# Fitting a minibinder to a cyclic nucleotide-binding domain

A cysteine lies on an exposed helix, flanked by leucines and arginines, so that oily and positively charged surfaces meet within a few turns. This is our site on the target, a cyclic nucleotide-binding domain-containing protein from Hymenobacter. Every structure and binding change here is a computed prediction, unconfirmed by measurement.

Target sequence: MSHHAAPATIPYLERIAVLQRTALFAATPANVLGAIVPIMKEVAFRAGEAIFEKGDLGASLFIVHSGEVVIFNGAQHLATFRAGNFFGELALLDAEPRSAAAVARGPVVALRLDQDDFYDVMEERGEVLRNVLRVLCQRLRRQNETTAAAPLAAIDN

Starting binder: SKKKRFSFLEYIKRILKLLLLIREFRAKDPEEYEKNIEKLEDAVEEFKDSADSDLAYELVEELLEYIRNGGDPEILETIIDLIEKLIDEFEDQ

Structure prediction before any mutation:
């Protein structure tokens, strides 16, 4: 947001709706989303602001609420993500440096999910863990059935 | 008992890691594909260290077969079924 006023506060029910529209969480029951929403942090970026750089040790996944995020590897544009898209999901794996940069093209509002917070919720609420893993299994099964098309790949989501 | 609790969390993190690496396994770029083989093999070996059930051992065998066969969709279907069973078994504790 180029005019950085006080940070916007996305209400709880709107956060649920954003998650439900996001491919990664589209089939997730509302009670499971209710355990995830409180650990998500609203973050805002001005036009041209880097969300992360290539090589940064990334431990956060982002869901775009509004605006456009562009992914670069050096000078090469790899993807553009908009509202309802997510990126950085490989941060749920152990410690891989970011393979590309993510930059706000214009003002961006996103929801950030940190790896450590995610694992803390999984340890405390087994149903969150079960449902996240089942969703990942379902996506993988759909990907397997539809050949090379990746329904939830970071570039194509 | 403290070690057992850490083992369960570590076990689930290893399953999540396997799922995410399987998703990216079949890359078009040959160099990326060779890297994916190494990553998945390392993750399978890591998961094997925490395996202590017939389902977990069967999953290891199917994962190794998956890698050897270049990502056979029929083997992957079996892998997904095994992971779902492991998830159910764990949550019944």
């Amino acid at each position: 947001m180029s005019h950085h006023a006080a940070p916007a506060t996305i209400p709880y029910l709107e956060r649920i709706a954003v998650l439900q529209r996001t491919a990664l969480f589209a089939a997730t029951p509302a009670n499971v989303l209710g355990a995830i929403v409180p650990i998500m942090k609203e973050v805002a970026f001005r036009a041209g602001e880097a969300i992360f750089e290539k090589g940064d040790l990334g431990a956060s996944l982002f869901i775009v609420h509004s605006g456009e995020v562009v992914i670069f590897n050096g000078a090469q544009h790899l993807a553009t993500f908009r509202a309802g898209n997510f990126f950085g999901e490989l941060a749920l794996l152990d410690a891989e440096p970011r393979s590309a940069a993510a930059v706000a093209r214009g003002p961006v509002v996103a929801l950030r999910l940190d790896q450590d917070d995610f694992y803390d919720v999984m340890e405390e609420r087994g149903e969150v863990l079960r449902n996240v893993l089942r969703v990942l299994c379902q996506r993988l099964r759909r990907q397997n059935e539809t050949t090379a098309a990746a329904p939830l790949a970071a570039i194509d989501n | 008992s403290k070690k057992k609790r850490f083992s369960f969390l570590e076990y689930i993190k290893r399953i999540l890691k396997l799922l995410l690496l399987i998703r990216e396994f079949r890359a078009k770029d040959p160099e990326e594909y060779e890297k994916n083989i190494e990553k998945l093999e390392d993750a399978v070996e890591e998961f094997k260290d925490s395996a202590d059930s017939d389902l977990a051992y069967e999953l290891v065998e199917e994962l190794l077969e998956y890698i050897r066969n270049g990502g056979d969709p029929e083997i992957l279907e079996t892998i997904i079924d095994l992971i779902e069973k492991l998830i159910d078994e764990f949550e019944d504790q």

The 93-residue binder meets the target mainly through helices 1 and 4. Each variant is compared with the reference, the best design so far. Substituted residues always belong to the binder, and the partners they touch belong to the target.

## The leucine patch and its rim

Problem: We change Leu20 to Met, Asp88 to Phe and Glu91 to Asp. Leu20 rests on target Leu93, Asp88 forms salt bridges with Arg130 and Arg134, and Glu91 pairs with Arg130. Is this variant a weaker or stronger partner?

Solution: Apparently neither, by prediction, so the reference stays. Met20 spreads across Glu89, Leu90, Leu93 and Leu136, Phe88 leans on Arg134, and Asp91 only grazes Arg130. Added packing may offset the lost salt bridges.

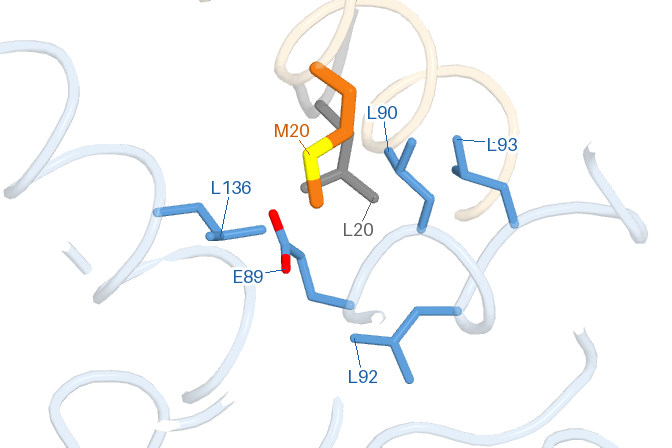
Leu20 to Met near target Glu89, Leu90, Leu93 and Leu136, with the old side chain gray, the new one orange and target residues blue. In every panel, a dashed line is a polar contact in that particular model; a bond that most other predictions lack is treated as absent in the text.

Problem: In helix 1, Ile12 lies against target Leu129 and Leu133. Arg23 pairs with Glu89, touches Leu140 and makes a backbone hydrogen bond with Gln143. Does changing Ile12 to Leu and Arg23 to Met improve complementarity?

Solution: Yes, predicted binding improves, and this becomes the reference. Leu12 keeps the same partners, while Met23 settles against Leu136 and Leu140. Binder Lys13 also gains a salt bridge to target Glu123, and binder Leu16 reaches Met122 and Leu129. An uncharged side chain plausibly suits the leucines around position 23, though either substitution could be responsible.

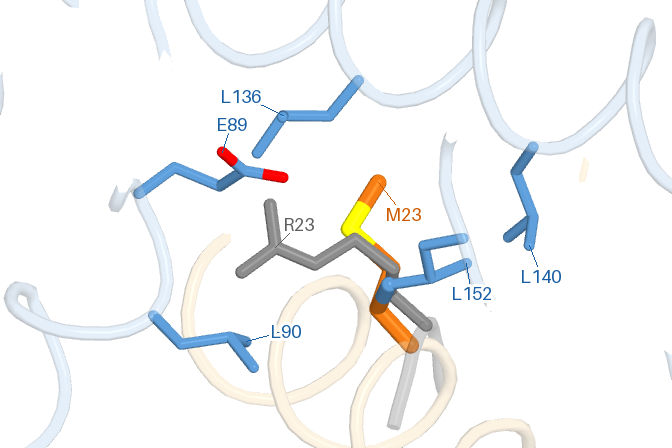
Arg23 to Met near target Glu89, Leu136 and Leu140, with the old binder laid onto the new pose.

## The arginine face

Problem: Leu76 touches target Leu140 and Asn144, Glu84 touches Cys137 and pairs with Arg141, and Glu91 now pairs with Arg134. Does changing Leu76 to His, Glu84 to Arg and Glu91 to Gln weaken the interaction?

Solution: Yes, the modelled interaction weakens, and we keep the reference. His76 loses Asn144, Gln91 merely brushes Arg130, and Arg84 puts positive charge beside Arg141. The binder shifts. Trading attraction for repulsion is a likely contributor.

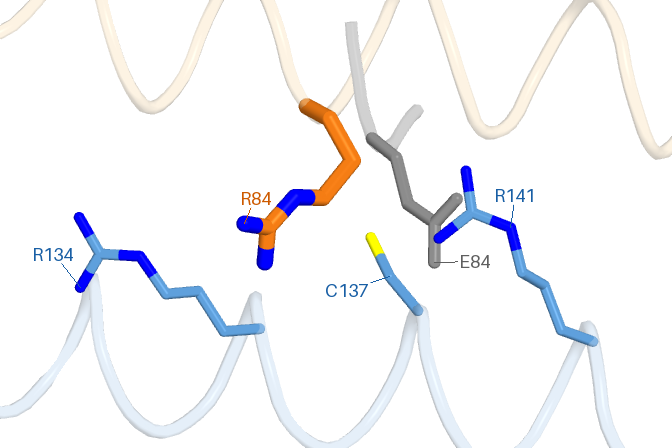
Glu84 to Arg beside target Arg134, Cys137 and Arg141.

Problem: Glu10 has no steady partner, whereas Glu91 pairs with target Arg134. Tell me whether changing both Glu10 and Glu91 to Lys affects binding.

Solution: It seems to: predicted binding weakens, so neither is kept. Lys10 hardly reaches Leu129, and Lys91 lies against Arg130 with no salt bridge. The pose moves, taking binder Leu12 off Leu129. Lysine probably suits these arginines poorly, though both charge reversals may matter.

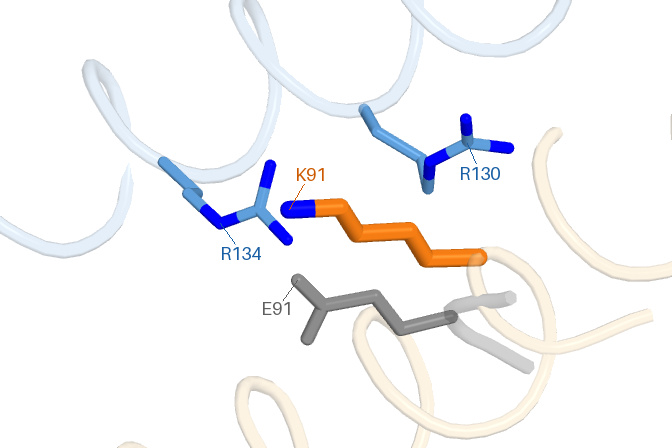
Glu91 to Lys beside target Arg130 and Arg134.

Problem: Phe8 grazes target Arg130, and Ile80, in helix 4, sits against Cys137, Leu140 and Arg141. With Phe8 to Gln and Ile80 to Trp, would the variant bind more weakly or more strongly than the reference?

Solution: Far more weakly, the prediction says, and it is dropped. Gln8 has no steady contact. Trp80 keeps the old partners, but binder Leu16 loses Met122 and Leu129, and Leu20 loses Leu136. The bulky ring may wedge helix 1 away, or losing Phe8 may unsettle the binder itself.

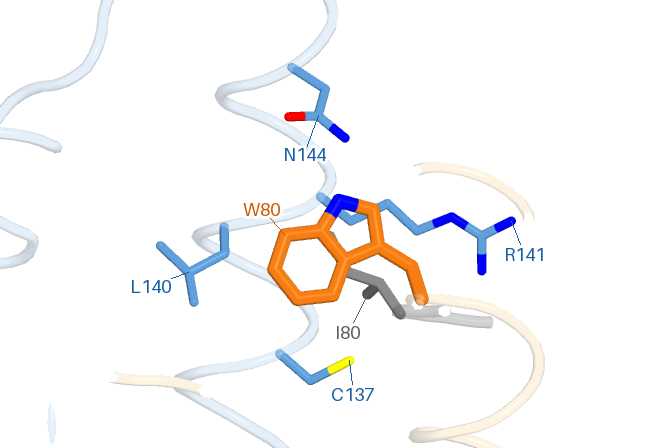
Ile80 to Trp among target Cys137, Leu140, Arg141 and Asn144.

## Along helix 1

Problem: We change Lys13 to Arg, Pro73 to Glu and Ile87 to Leu. Lys13 touches target Tyr119 and pairs with Glu123, Pro73 makes a backbone hydrogen bond with Asn144, and Ile87 contacts Arg130, Leu133 and Arg134. Is this a weaker or stronger partner?

Solution: Weaker, it appears from the prediction, so the reference stands. Arg13 pairs with Asp94, hydrogen-bonds to Tyr119 and lies on Leu93, Leu129 and Leu133. Glu73 touches Asn144 without the hydrogen bond, and Leu87 keeps the same neighbours. The binder moves and its Leu12 leaves both target leucines, so the new polar contacts may come at the expense of packing.

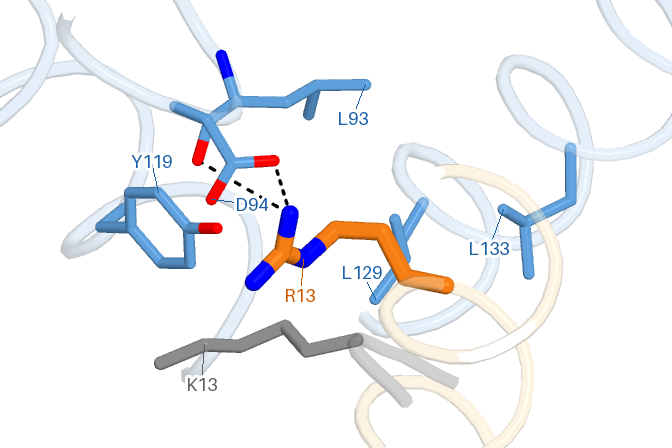
Lys13 to Arg near target Asp94, Tyr119, Leu129 and Leu133, with the old binder laid onto the new pose.

Problem: Leu16 nestles among target Tyr119, Met122, Leu129 and Leu133. Leu76 touches Leu140 and Asn144, and Asp81 pairs with Arg141. Do Leu16 to Val, Leu76 to Phe and Asp81 to Phe improve complementarity?

Solution: No, predicted binding worsens greatly, and all are discarded. In a shifted pose, Val16 reaches only Leu93 and Leu133. Phe76 keeps its position's partners, while Phe81 scarcely meets Arg141. An underfilled hydrophobic pocket and a lost salt bridge could both contribute.

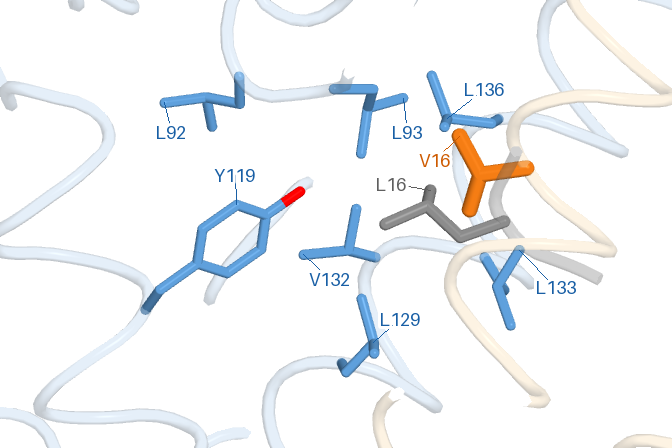
Leu16 to Val among target Leu93, Tyr119, Leu129 and Leu133.

Problem: Ile15 rests on target Leu133, Lys17 brushes Leu93, and Glu91 pairs with Arg134. Do Ile15 to Ala, Lys17 to Leu and Glu91 to Asp weaken the interaction?

Solution: Yes, they are predicted to weaken it, and the reference remains. Ala15 loses contact, Leu17 only skims Leu90, and the pose shifts. Asp91 pairs with both Arg130 and Arg134, so suspicion falls more on helix 1, perhaps on the packing lost at position 15.

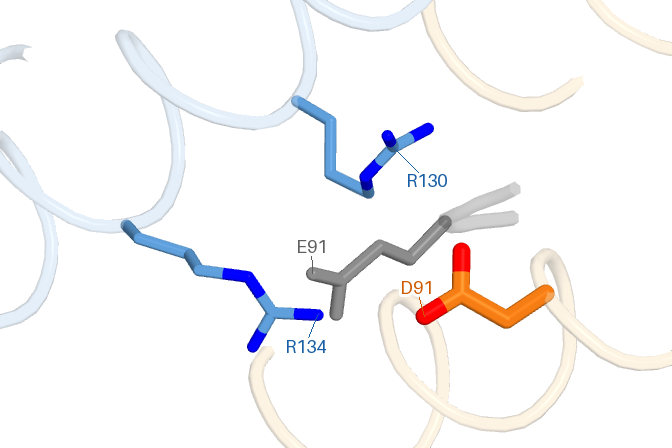
Glu91 to Asp beside target Arg130 and Arg134, with the old binder laid onto the new pose.

Problem: Ile15 touches target Leu133, Glu24 sits near the like-charged Glu96, and Lys28, in a loop, has no steady partner. Tell me whether Ile15 to Tyr, Glu24 to Gln and Lys28 to Phe affect binding.

Solution: They seem to: predicted binding is much weaker, and none is retained. The binder finds no reliable placement, so contacts cannot explain the result. Position 15 may need a medium-sized aliphatic side chain, but that is conjecture.

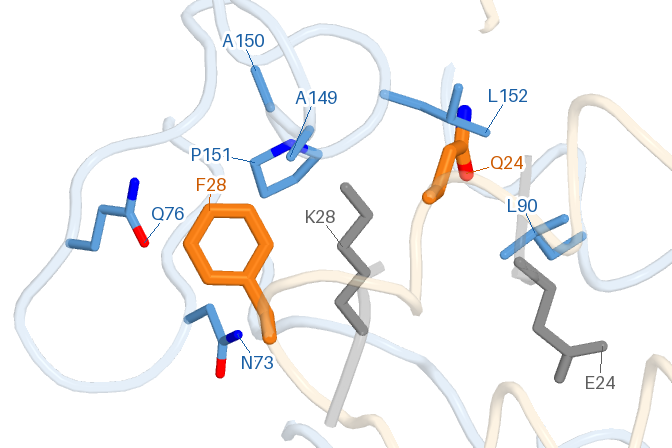
Glu24 to Gln and Lys28 to Phe, with target Asn73, Gln76, Leu90 and Pro151 drawn and the variant laid onto the earlier design's pose.

Problem: We change Lys13 to Ile, Glu24 to Lys and Arg26 to Ile. Lys13 contacts target Tyr119 and Glu123, Glu24 faces Glu96, and Arg26 loosely skims Leu140, Gln143, Asn144, Thr147 and residues beyond. Would this variant bind more weakly or more strongly?

Solution: More strongly, according to the prediction, and it becomes the reference. Ile13 gives up the salt bridge but sits on Tyr119 and Leu129. Lys24 touches Leu90 and pairs with Glu96, while Ile26 lies snugly against Leu140, Gln143, Asn144 and Thr147. Closer packing and a repulsion turned to attraction probably help, in unknown shares.

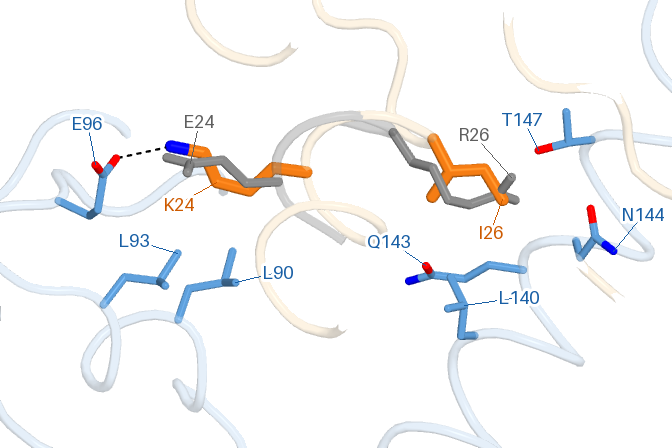
Arg26 to Ile and Glu24 to Lys near target Leu90, Glu96, Leu140, Gln143, Asn144 and Thr147.

## Around target Cys137 and Leu140

Problem: Phe6 and Glu62 have no steady partners, while Glu84 touches target Cys137 and pairs with Arg141. Do Phe6 to Arg, Glu62 to Lys and Glu84 to Asp make a weaker or stronger partner?

Solution: Apparently neither, in the computed comparison, so the reference holds. Arg6 and Lys62 stay clear of the target. Asp84 loses Cys137 but keeps the salt bridge, suggesting that charge matters more here than length.

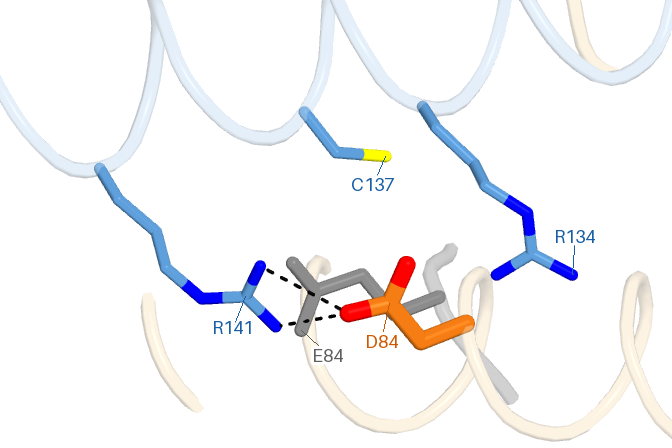
Glu84 to Asp beside target Arg134, Cys137 and Arg141.

Problem: Met23 lies on target Leu136 and Leu140, Asp29 pairs with Lys54, and Glu77 pairs with Arg141. Do Met23 to Leu, Asp29 to Ser and Glu77 to Lys improve complementarity?

Solution: No, predicted binding is about unchanged, and we leave them out. Leu23 contacts Arg139 and Leu140, Ser29 has no steady partner, and Lys77 just brushes Asn144. Both salt bridges look dispensable, perhaps because binder Asp81 and Glu84 remain available to Arg141 and binder Lys24 gains a pairing with Asp94.

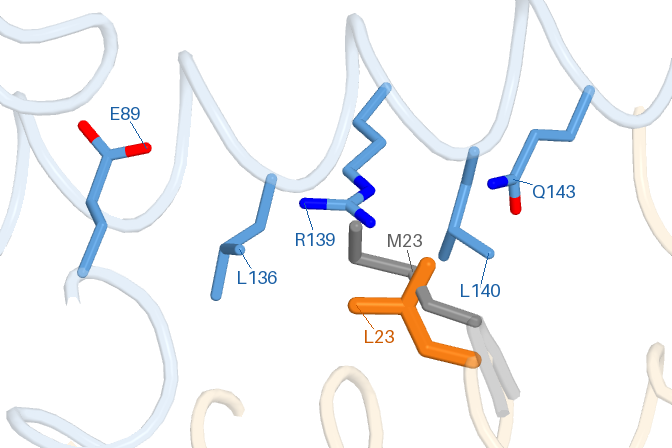
Met23 to Leu near target Leu136, Arg139 and Leu140.

Problem: Ile80 sits against target Cys137, Leu140 and Arg141, and Glu84 contacts Cys137 and Arg141. Do Ile80 to Thr and Glu84 to Asp weaken the interaction?

Solution: No, the modelled interaction is essentially unaffected, and the reference stays. Both positions lose Cys137, but Thr80 keeps Leu140 and hydrogen-bonds with Arg141, while Asp84 pairs with Arg134 and Arg141. Polar contacts may compensate for reduced packing.

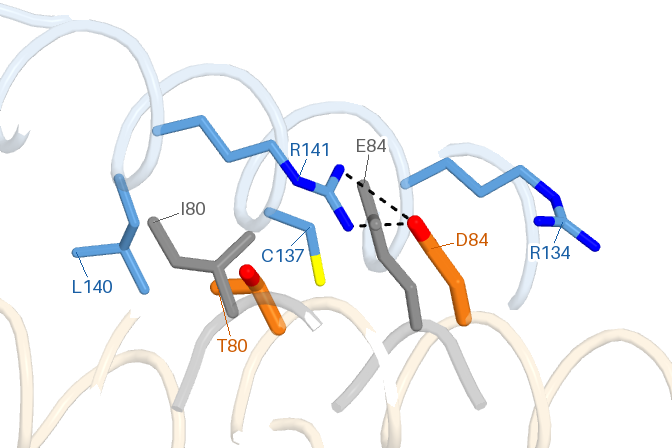
Ile80 to Thr and Glu84 to Asp among target Arg134, Cys137, Leu140 and Arg141.

Problem: Ile80 has those same partners, and the binder's last residue, Gln93, grazes target Arg130. Tell me whether Ile80 to Thr with Gln93 to Leu affects binding.

Solution: It doesn't appear to change predicted binding, so neither is adopted. The new leucine makes no steady contact. Thr80 now touches Cys137 and Arg141 without those hydrogen bonds, so its tolerance may owe more to its compact, isoleucine-like branching.

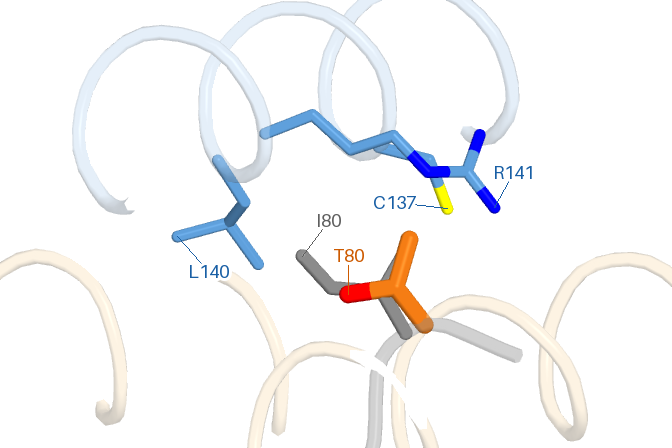
Ile80 to Thr beside target Cys137, Leu140 and Arg141.

Problem: Leu19 rests on target Leu133 and Cys137, Lys24 touches Leu90 and pairs with Glu96, and Glu77 pairs with Arg141. With Leu19 to Asn, Lys24 to Glu and Glu77 to Arg, would binding be weaker or stronger?

Solution: Much weaker, by prediction, and the variant is set aside. The pose shifts: Asn19 moves to Leu140, Glu24 only grazes Gln143, and Arg77 skims Arg141 and Asn144. A positive charge at 77 was tolerated earlier, so likelier causes are a polar group on the hydrophobic face and the lost pairing with Glu96.

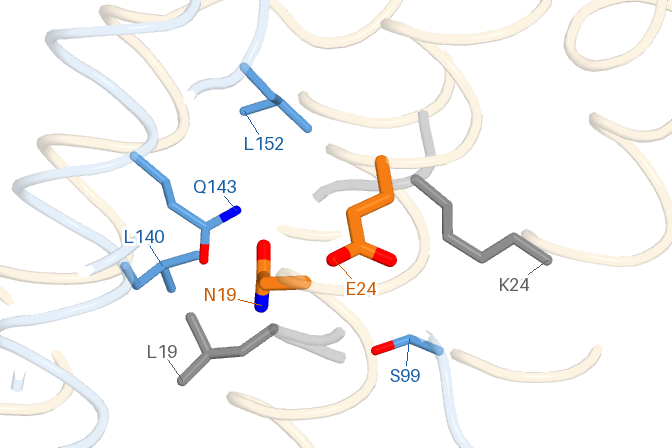
Lys24 to Glu and Leu19 to Asn, with target Ser99, Leu140, Gln143 and Leu152 drawn and the old binder laid onto the new pose.

## The whole interface

The best design carries Ile12 to Leu, Lys13 to Ile, Arg23 to Met, Glu24 to Lys and Arg26 to Ile. It is predicted to bind far better than the start, with a confidently modelled interface.

Final binder: SKKKRFSFLEYLIRILKLLLLIMKFIAKDPEEYEKNIEKLEDAVEEFKDSADSDLAYELVEELLEYIRNGGDPEILETIIDLIEKLIDEFEDQ

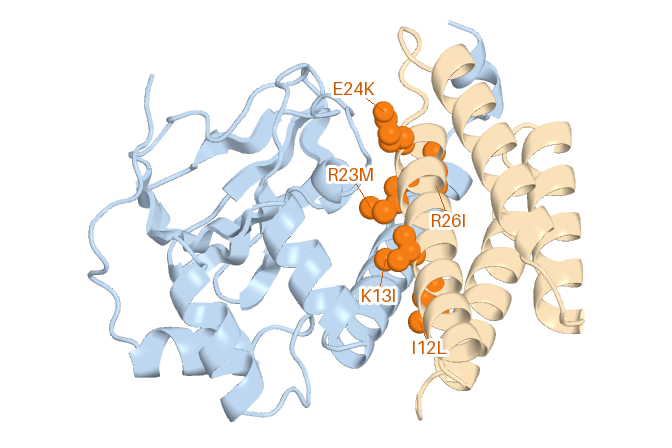
The final complex, with the target pale blue, the binder pale orange and side chains that differ from the start as orange spheres.

What does this target want? The predictions favor a continuous nonpolar stripe on binder helix 1. Leu12, Ile13, Leu16 and Leu19 cover the target surface from Tyr119 to Cys137, Leu20 meets Leu90 and Leu93, and Met or Leu at 23 joins Ile26 on Leu140. At the rim, they favor Lys24 opposite target Glu96.

On and just beyond helix 4, they favor a compact Ile or Thr at 80, and acids at 81, 84 and 91 facing the target's arginines. Asp serves about as well as Glu at 84, while the salt bridges from 29 and 77 appear optional.

Since substitutions came in groups, the cautions are inferences. The predictions favor avoiding tryptophan at 80, positive charge at 84 or 91, smaller or polar side chains at 16 and 19, and large size changes at 15.